A helical surface that mixes acids, bases and oily side chains sets an antibody a chemical problem: each polar group it covers needs a partner to replace water, and each nonpolar patch needs a close fit. Here that surface belongs to a DUF982 domain-containing protein from Paracoccus, and the binder is an antibody Fv. All structures and binding outcomes are computed predictions, and none comes from an assay.

Target: MIEINWGKPLSFVISPEGEVKTFSTLETAAYWLDRKWPVDDVQRRHAAQMLDAAAHCMTPVGTAREAFAHAARSAGFLAVAKPH

Starting design: VH: QVQLQQSDAELVKPGASVKISCKASGYTFTIYSMHWAKQKPEQGLEWIGYIFPENGNTKYNEKFKGKATLTADKSSSTAYMQLNSLTSEDSAVYFCKRSWPGHWGQGTTLTVSS VL: DIQMTQSPASLSVSVGETVTITCRASENVGSSFAWYQQKQGKSPQLLVYAASDLADGVPSRFSGSGSGTQYSLKINSLQSEDFGSYYCQHSKSGPLTFGGGTRLEIK

Here is the predicted structure of the unmutated complex.
């Protein structure tokens, strides 16, 4: 099963003003990597590929989740506990 | 900016084959699978299948096995769909669509007419 | 295969009205669910991803809701540019089937 959500949500501060975004699904993470990402680095491209592989049952969802977290940190997003 | 540019409309005779192209730009072609869909006039959308350009792996809707063949050329960032043994039932608009998050080509109209 | 049952097939409504379109999946698709708008002669455009998240540039009068097997698209205070066809699609597993579509026409 690809996933209904990816387990424990991931939350990051995404703006200098302190806005927090919580990511609970492959679909939301994929949209953000495609449309709302501030950098185009190897971590972004790797996370996008891992999300696509997970959506096609080629890799565990947890692996895609970890790749996304790495890409978020590389993009300068600050990990935070949810909910505030 | 992600773009999927499809080849021009085709008018063909029954029994022929056609190859529709979908040229991708604005992203790394091999990261995402490419999906194809069929839409008959005034009707809904049907999913045909997908291809992973990275390795050429495909998956098809059973309805389209033997009808459609999906390929990809990494060097030109272009996905292809070949349709064989055309009949009037194959007359439709065909779309390519990138996996995540809903980037579509403009569509290619296929008309099969004697 | 997961079947997507979309209703109604068509609606005639006036500008300013509120519309709800529903889609039922034959099995749990979770958040692997999207809504598309298609204007005549155009390709589908993403409205809602992950069941309830609006795509960028989509007016706030659109909202998606639902989980499991039952999903809805609501359009508040319909505008003239909202007429066209609407499709649901699941992305849970292949084949990635679409709903049969809803044609939204001016009354």

Numbering is sequential along each chain. Antibody residues carry VH or VL, and the others belong to the target. Initially, VH CDR-H3 lies against target Leu26, Tyr31, Asp34, Arg35 and Asp52, while VL meets Glu27, Thr28, Tyr31 and Lys36. Each step is compared with the parent, the best design so far.

With tryptophan in place of VL Lys92, affinity will probably decrease sharply. The lysine, in CDR-L3, only grazes target Met1 and Ile2, and the variant has no reliable pose. Such light contact explains little, though a rigid indole may not fit where a flexible chain does.

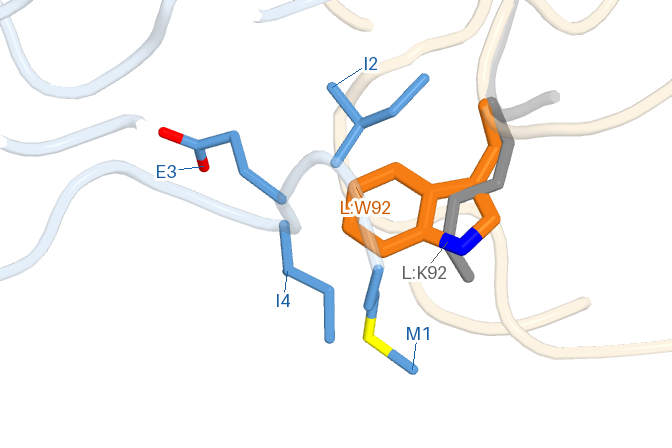
Tryptophan in place of VL Lys92, overlaid on the parent's pose near target Met1 to Ile4, with the old side chain gray, the new one orange and the target blue. The close-ups each come from a single predicted structure, whose polar contacts are dashed; the discussion ignores those that don't recur across predictions.

Glutamine in place of VL Ser93 is predicted to be binding-neutral. The serine has no lasting target contact, and the longer amide merely brushes Met1 and Ile2. Extra reach seems to offer little without a partner, and the parent stays.

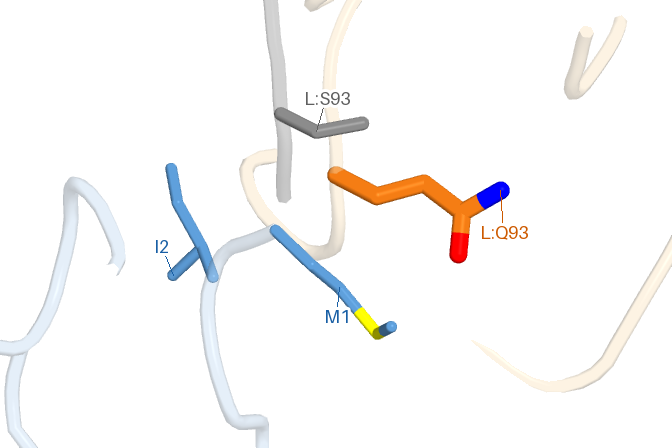
Glutamine in place of VL Ser93, with target Met1 and Ile2.

If glutamine is introduced in place of VL Asn28, the predicted verdict is essentially no change. Neither amide engages the target steadily from this CDR-L1 position, so the asparagine remains.

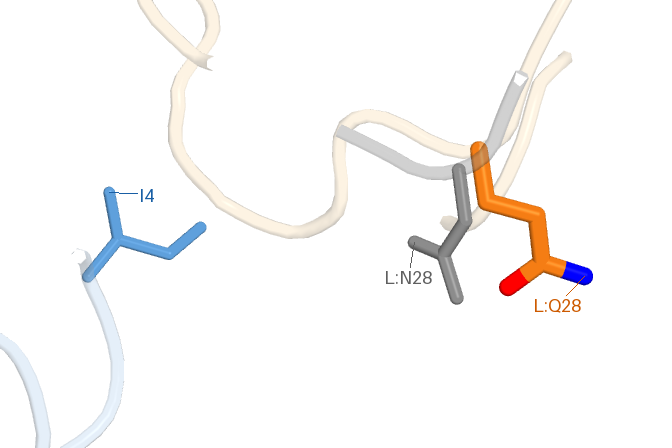
Glutamine in place of VL Asn28, with target Ile4.

The variant with lysine in place of VH His103 has lower predicted affinity than the parent. The histidine hydrogen-bonds to target Asp34 and Arg35 and rests against the arginine, whereas the variant cannot be placed with confidence. Lysine might suit the aspartate, but it cannot accept a hydrogen bond and may be repelled by the arginine.

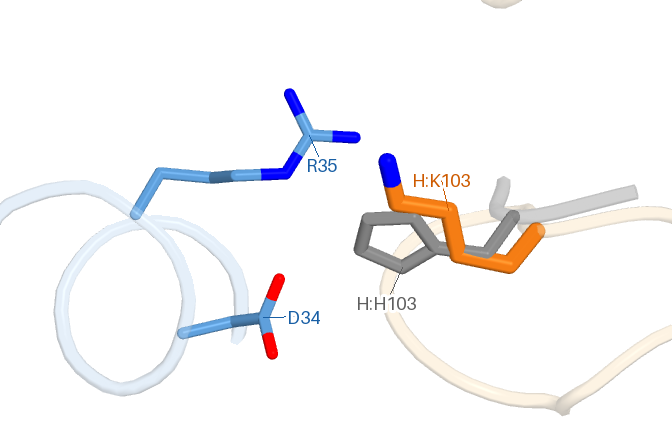
Lysine in place of VH His103, with target Asp34 and Arg35.

With lysine in place of VH Tyr32 and glutamine in place of VH Arg98, modelled affinity holds steady. The tyrosine's packing on target Ala48 goes, as does the arginine's salt bridge to Asp34. The glutamine finds no partner, but the lysine takes over the bridge. Nearby, VH Trp100 leaves Leu26 and bonds to the Glu27 backbone. One cation appears to substitute for another, and the parent is unchanged.

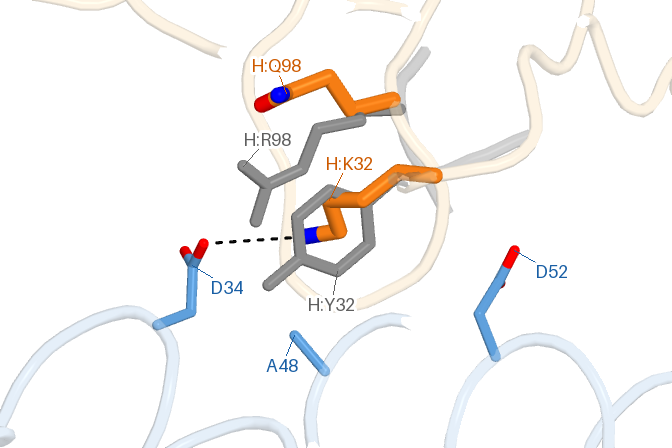
Lysine in place of VH Tyr32 and glutamine in place of VH Arg98, with target Asp34, Ala48 and Asp52.

In a word, threonine in place of VL Ser31 with tyrosine in place of VL Ala50 is predicted to be worse, and by a wide margin. Both original residues are small and skim target Thr25 and Glu27, with the alanine also near Thr28. No dependable pose emerges for the pair. Crowding is plausible, but neither mutation can be blamed individually.

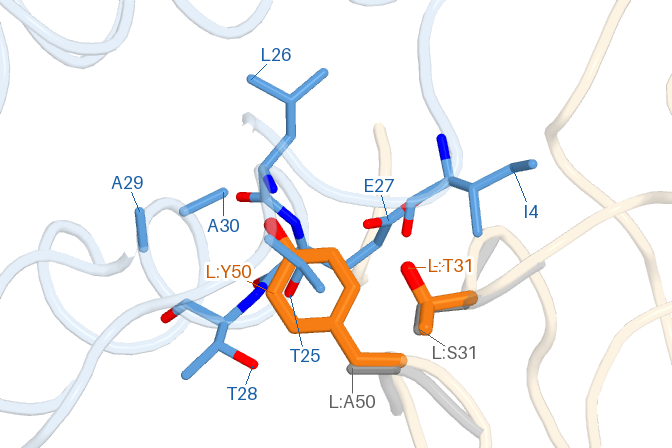
Threonine in place of VL Ser31 and tyrosine in place of VL Ala50, overlaid on the parent's pose near target Thr25, Glu27 and Thr28.

With histidine in place of VH Ser33, affinity is expected to drop steeply. This CDR-H1 serine hydrogen-bonds to target His56 and, through its backbone, to Asp52. The variant's placement is uncertain. An imidazole is probably too large for a spot where the main chain approaches the target so closely.

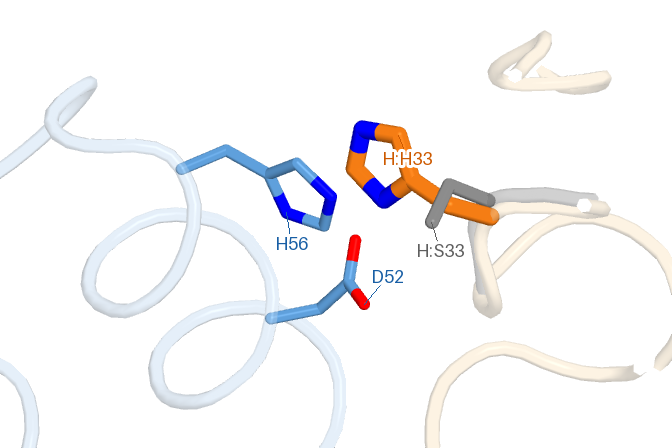
Histidine in place of VH Ser33, overlaid on the parent's pose with target Asp52 and His56.

Alanine in place of VH Phe52, together with tyrosine in place of VH Ser99, is a large predicted loss for binding. In the parent, the phenylalanine lies against target Met58 and the serine hydrogen-bonds to Asp52. The variant settles into no convincing pose. Removing one ring may leave a gap, and adding the other may crowd the helix, but the effects cannot be separated.

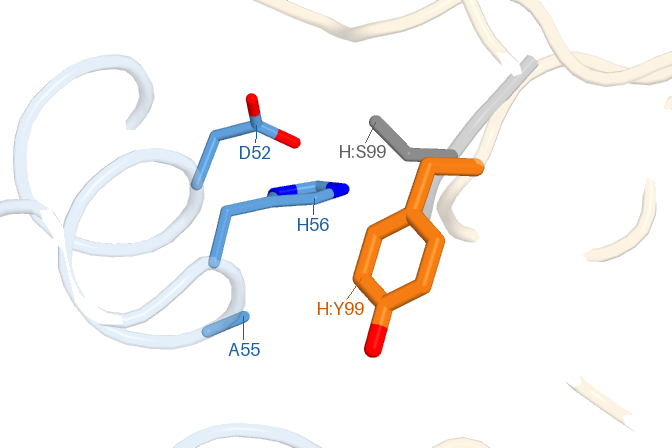
Tyrosine in place of VH Ser99, overlaid on the parent's pose with target Asp52, Ala55 and His56.

If threonine goes in place of VH Ile31 and methionine in place of VH Phe52, the computed verdict is severe impairment. The isoleucine covers target Arg45, Ala48 and Gln49, and the phenylalanine covers Met58. Again the variant lacks a trustworthy pose. Threonine offers less nonpolar surface and methionine lacks a flat face, so either could loosen the packing.

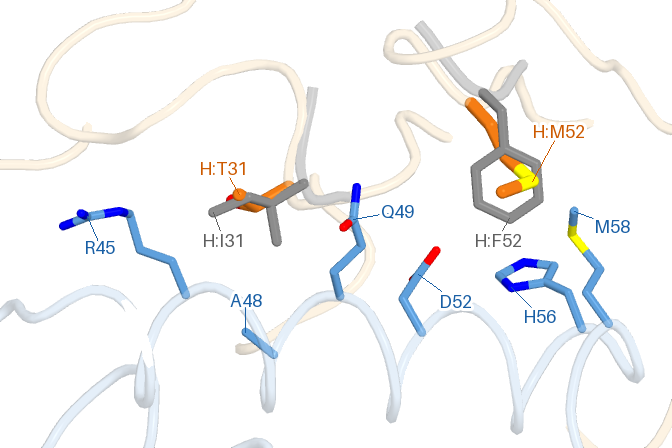
Threonine in place of VH Ile31 and methionine in place of VH Phe52, overlaid on the parent's pose with target Arg45, Ala48, Gln49 and Met58.

The variant with glycine in place of VH Pro101 has far higher predicted affinity. Proline's packing on target Tyr31, Asp34 and Arg35 disappears, but the backbone hydrogen bond to Arg35 survives. VH His103 loses its own bond to Arg35, while new ones link the VH Thr30 backbone to Gln49 and VL Ser31 to Glu27. A more flexible CDR-H3 may let both chains seat better. This variant becomes the parent.

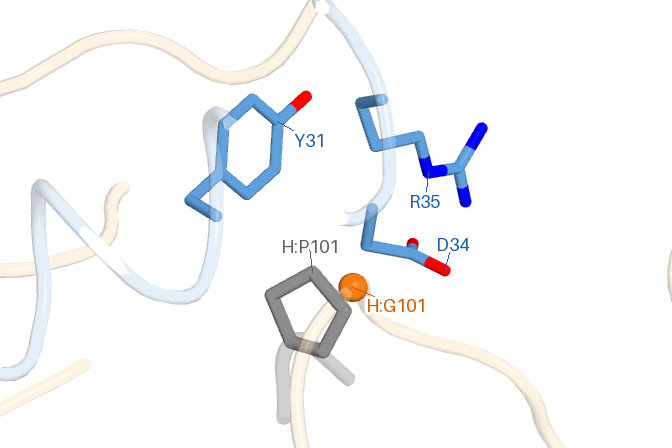
Glycine in place of VH Pro101, with target Tyr31, Asp34 and Arg35.

Glycine in place of VL Ser93 modifies this parent, and its predicted affinity rises. The serine barely reaches target Met1, whereas the glycine lies lightly against Ala55, His56 and Cys57. Neighbouring VL Gly94 gains a backbone-to-backbone hydrogen bond with Ala55. Since glutamine here made little difference earlier, the benefit probably comes from backbone freedom. The mutation is carried forward.

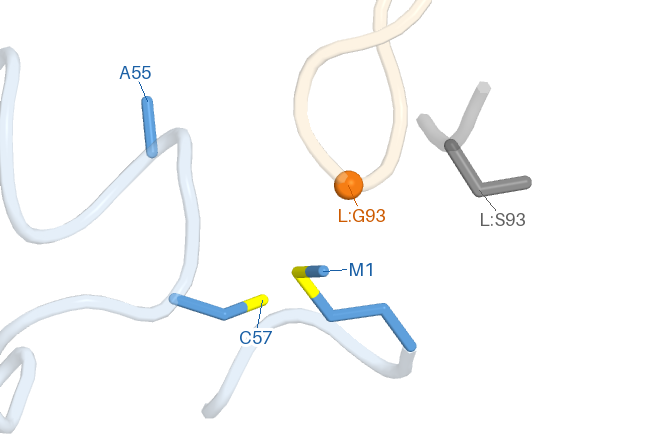
Glycine in place of VL Ser93, with target Met1, Ala55 and Cys57.

Summed up in a word, the prediction for tyrosine in place of VL Ser32 is worse. The serine hydrogen-bonds to target Glu27. The tyrosine presses against Leu26 and Glu27 and bonds to the latter through its backbone, while VH Phe52 gains contact with Asp52. Added contact does not explain the loss, though a small hydroxyl may suit the carboxylate better. The serine stays.

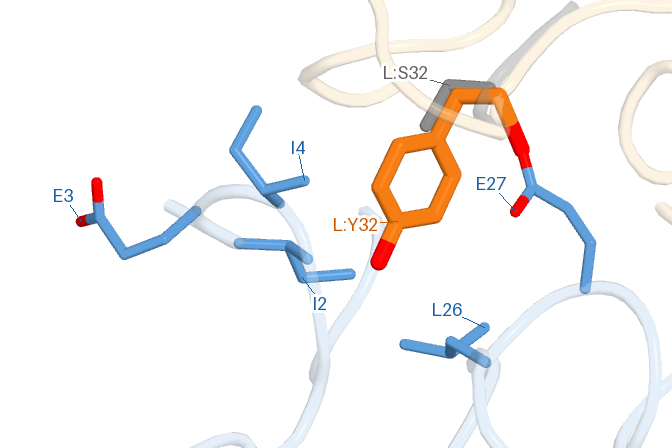
Tyrosine in place of VL Ser32, with target Leu26 and Glu27.

With histidine in place of VL Gly94, affinity will probably decrease. The backbone bond to target Ala55 gives way to glancing contact with Met1 and His56, and VH Phe52 loses its packing on His56. A side chain here likely hinders the close main-chain approach, so the parent keeps its glycine.

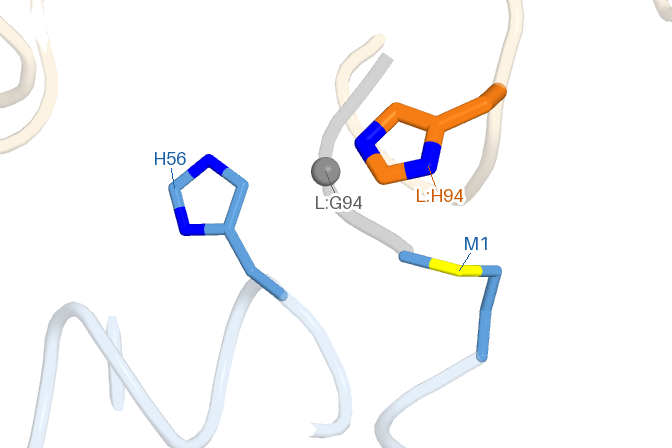
Histidine in place of VL Gly94, with the parent overlaid on the new pose near target Met1 and His56.

Methionine in place of VH Ser99, with phenylalanine in place of VH Trp100, is a predicted gain for binding. Both old side chains hydrogen-bond to target Asp52. The methionine instead packs against Asp52 and His56, while the phenylalanine keeps Leu26, Ala30 and Asp52, adds Leu51, and leaves Glu27 and Ala55. VH Phe52 now meets Asp52, as VH Tyr32 loses that contact and VH Ser33 loses its bond to His56. Better nonpolar fit may outweigh the lost hydrogen bonds, though the credit belongs to the pair, which enters the parent.

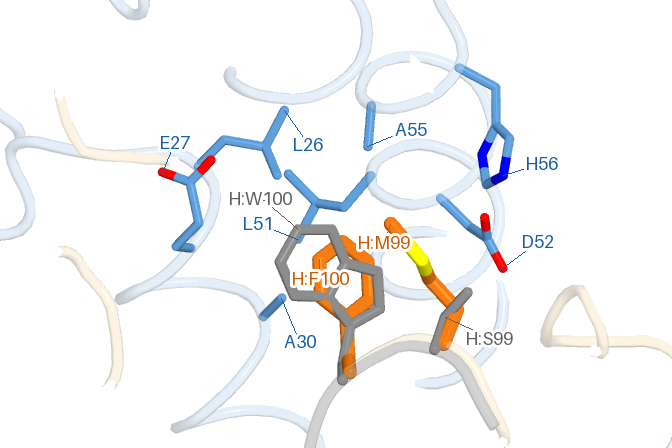
Methionine in place of VH Ser99 and phenylalanine in place of VH Trp100, with target Leu26, Ala30, Leu51, Asp52 and His56.

If serine is introduced in place of VH Tyr32, the modelled verdict is little change. Packing on target Ala48 is traded for a hydrogen bond to Asp52. VH Ile31 also leaves Ala48, and VH Phe100 shifts from Leu51 toward Glu27 and Ala55. The exchanges seem to cancel, and the tyrosine stays.

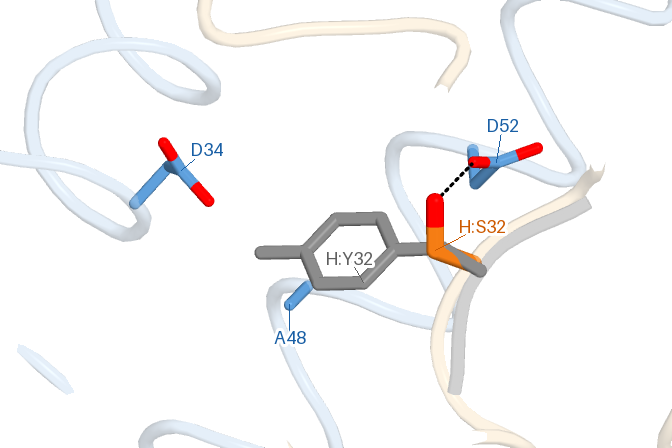
Serine in place of VH Tyr32, with target Asp34, Ala48 and Asp52.

The best design overall carries VH Met99, VH Phe100, VH Gly101 and VL Gly93. It is predicted to bind far better than the starting design, with a confidently modelled interface.

Final design: VH: QVQLQQSDAELVKPGASVKISCKASGYTFTIYSMHWAKQKPEQGLEWIGYIFPENGNTKYNEKFKGKATLTADKSSSTAYMQLNSLTSEDSAVYFCKRMFGGHWGQGTTLTVSS VL: DIQMTQSPASLSVSVGETVTITCRASENVGSSFAWYQQKQGKSPQLLVYAASDLADGVPSRFSGSGSGTQYSLKINSLQSEDFGSYYCQHSKGGPLTFGGGTRLEIK

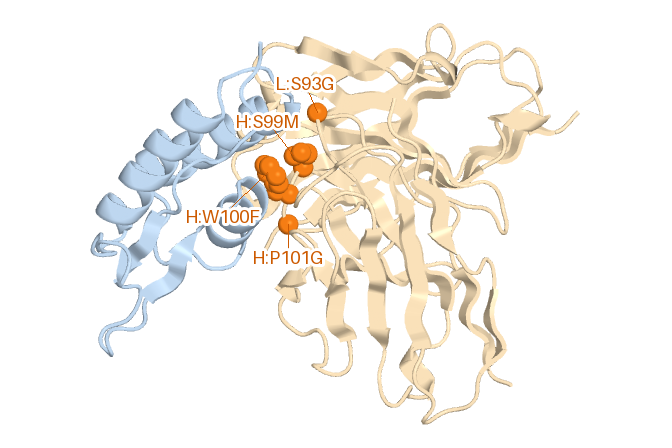
The whole final complex, with the target pale blue, the binder pale orange and side chains that differ from the start as orange spheres.

For this target, the predictions favor a nonpolar centre, with VH Phe100 against Leu26, Ala30 and Leu51, and VH Met99 against Asp52 and His56. VH Ile31 on Ala48 and VH Phe52 on Met58 flank it, while VL Leu46 and VL Tyr49 cover Tyr31. They favor small hydroxyl groups at VH Ser33 and VL Ser32, facing Asp52 and Glu27. Around Asp34, the favored design keeps VH His103 and a cation, VH Arg98, and at Lys36 it keeps an acid, VL Asp56. Glycine is preferred at VH 101, VL 93 and VL 94, where the loops meet Arg35 and Ala55.

VH 32 and VL 28 appear tolerant of the replacements tried. The predictions argue against bulky rings at VH 33, VL 32, VL 92 and VL 94, against lysine at VH 103, and against enlarging VL 31 and VL 50 together. They also counsel caution in giving up the ring at VH 52, although that change was only ever tried alongside another.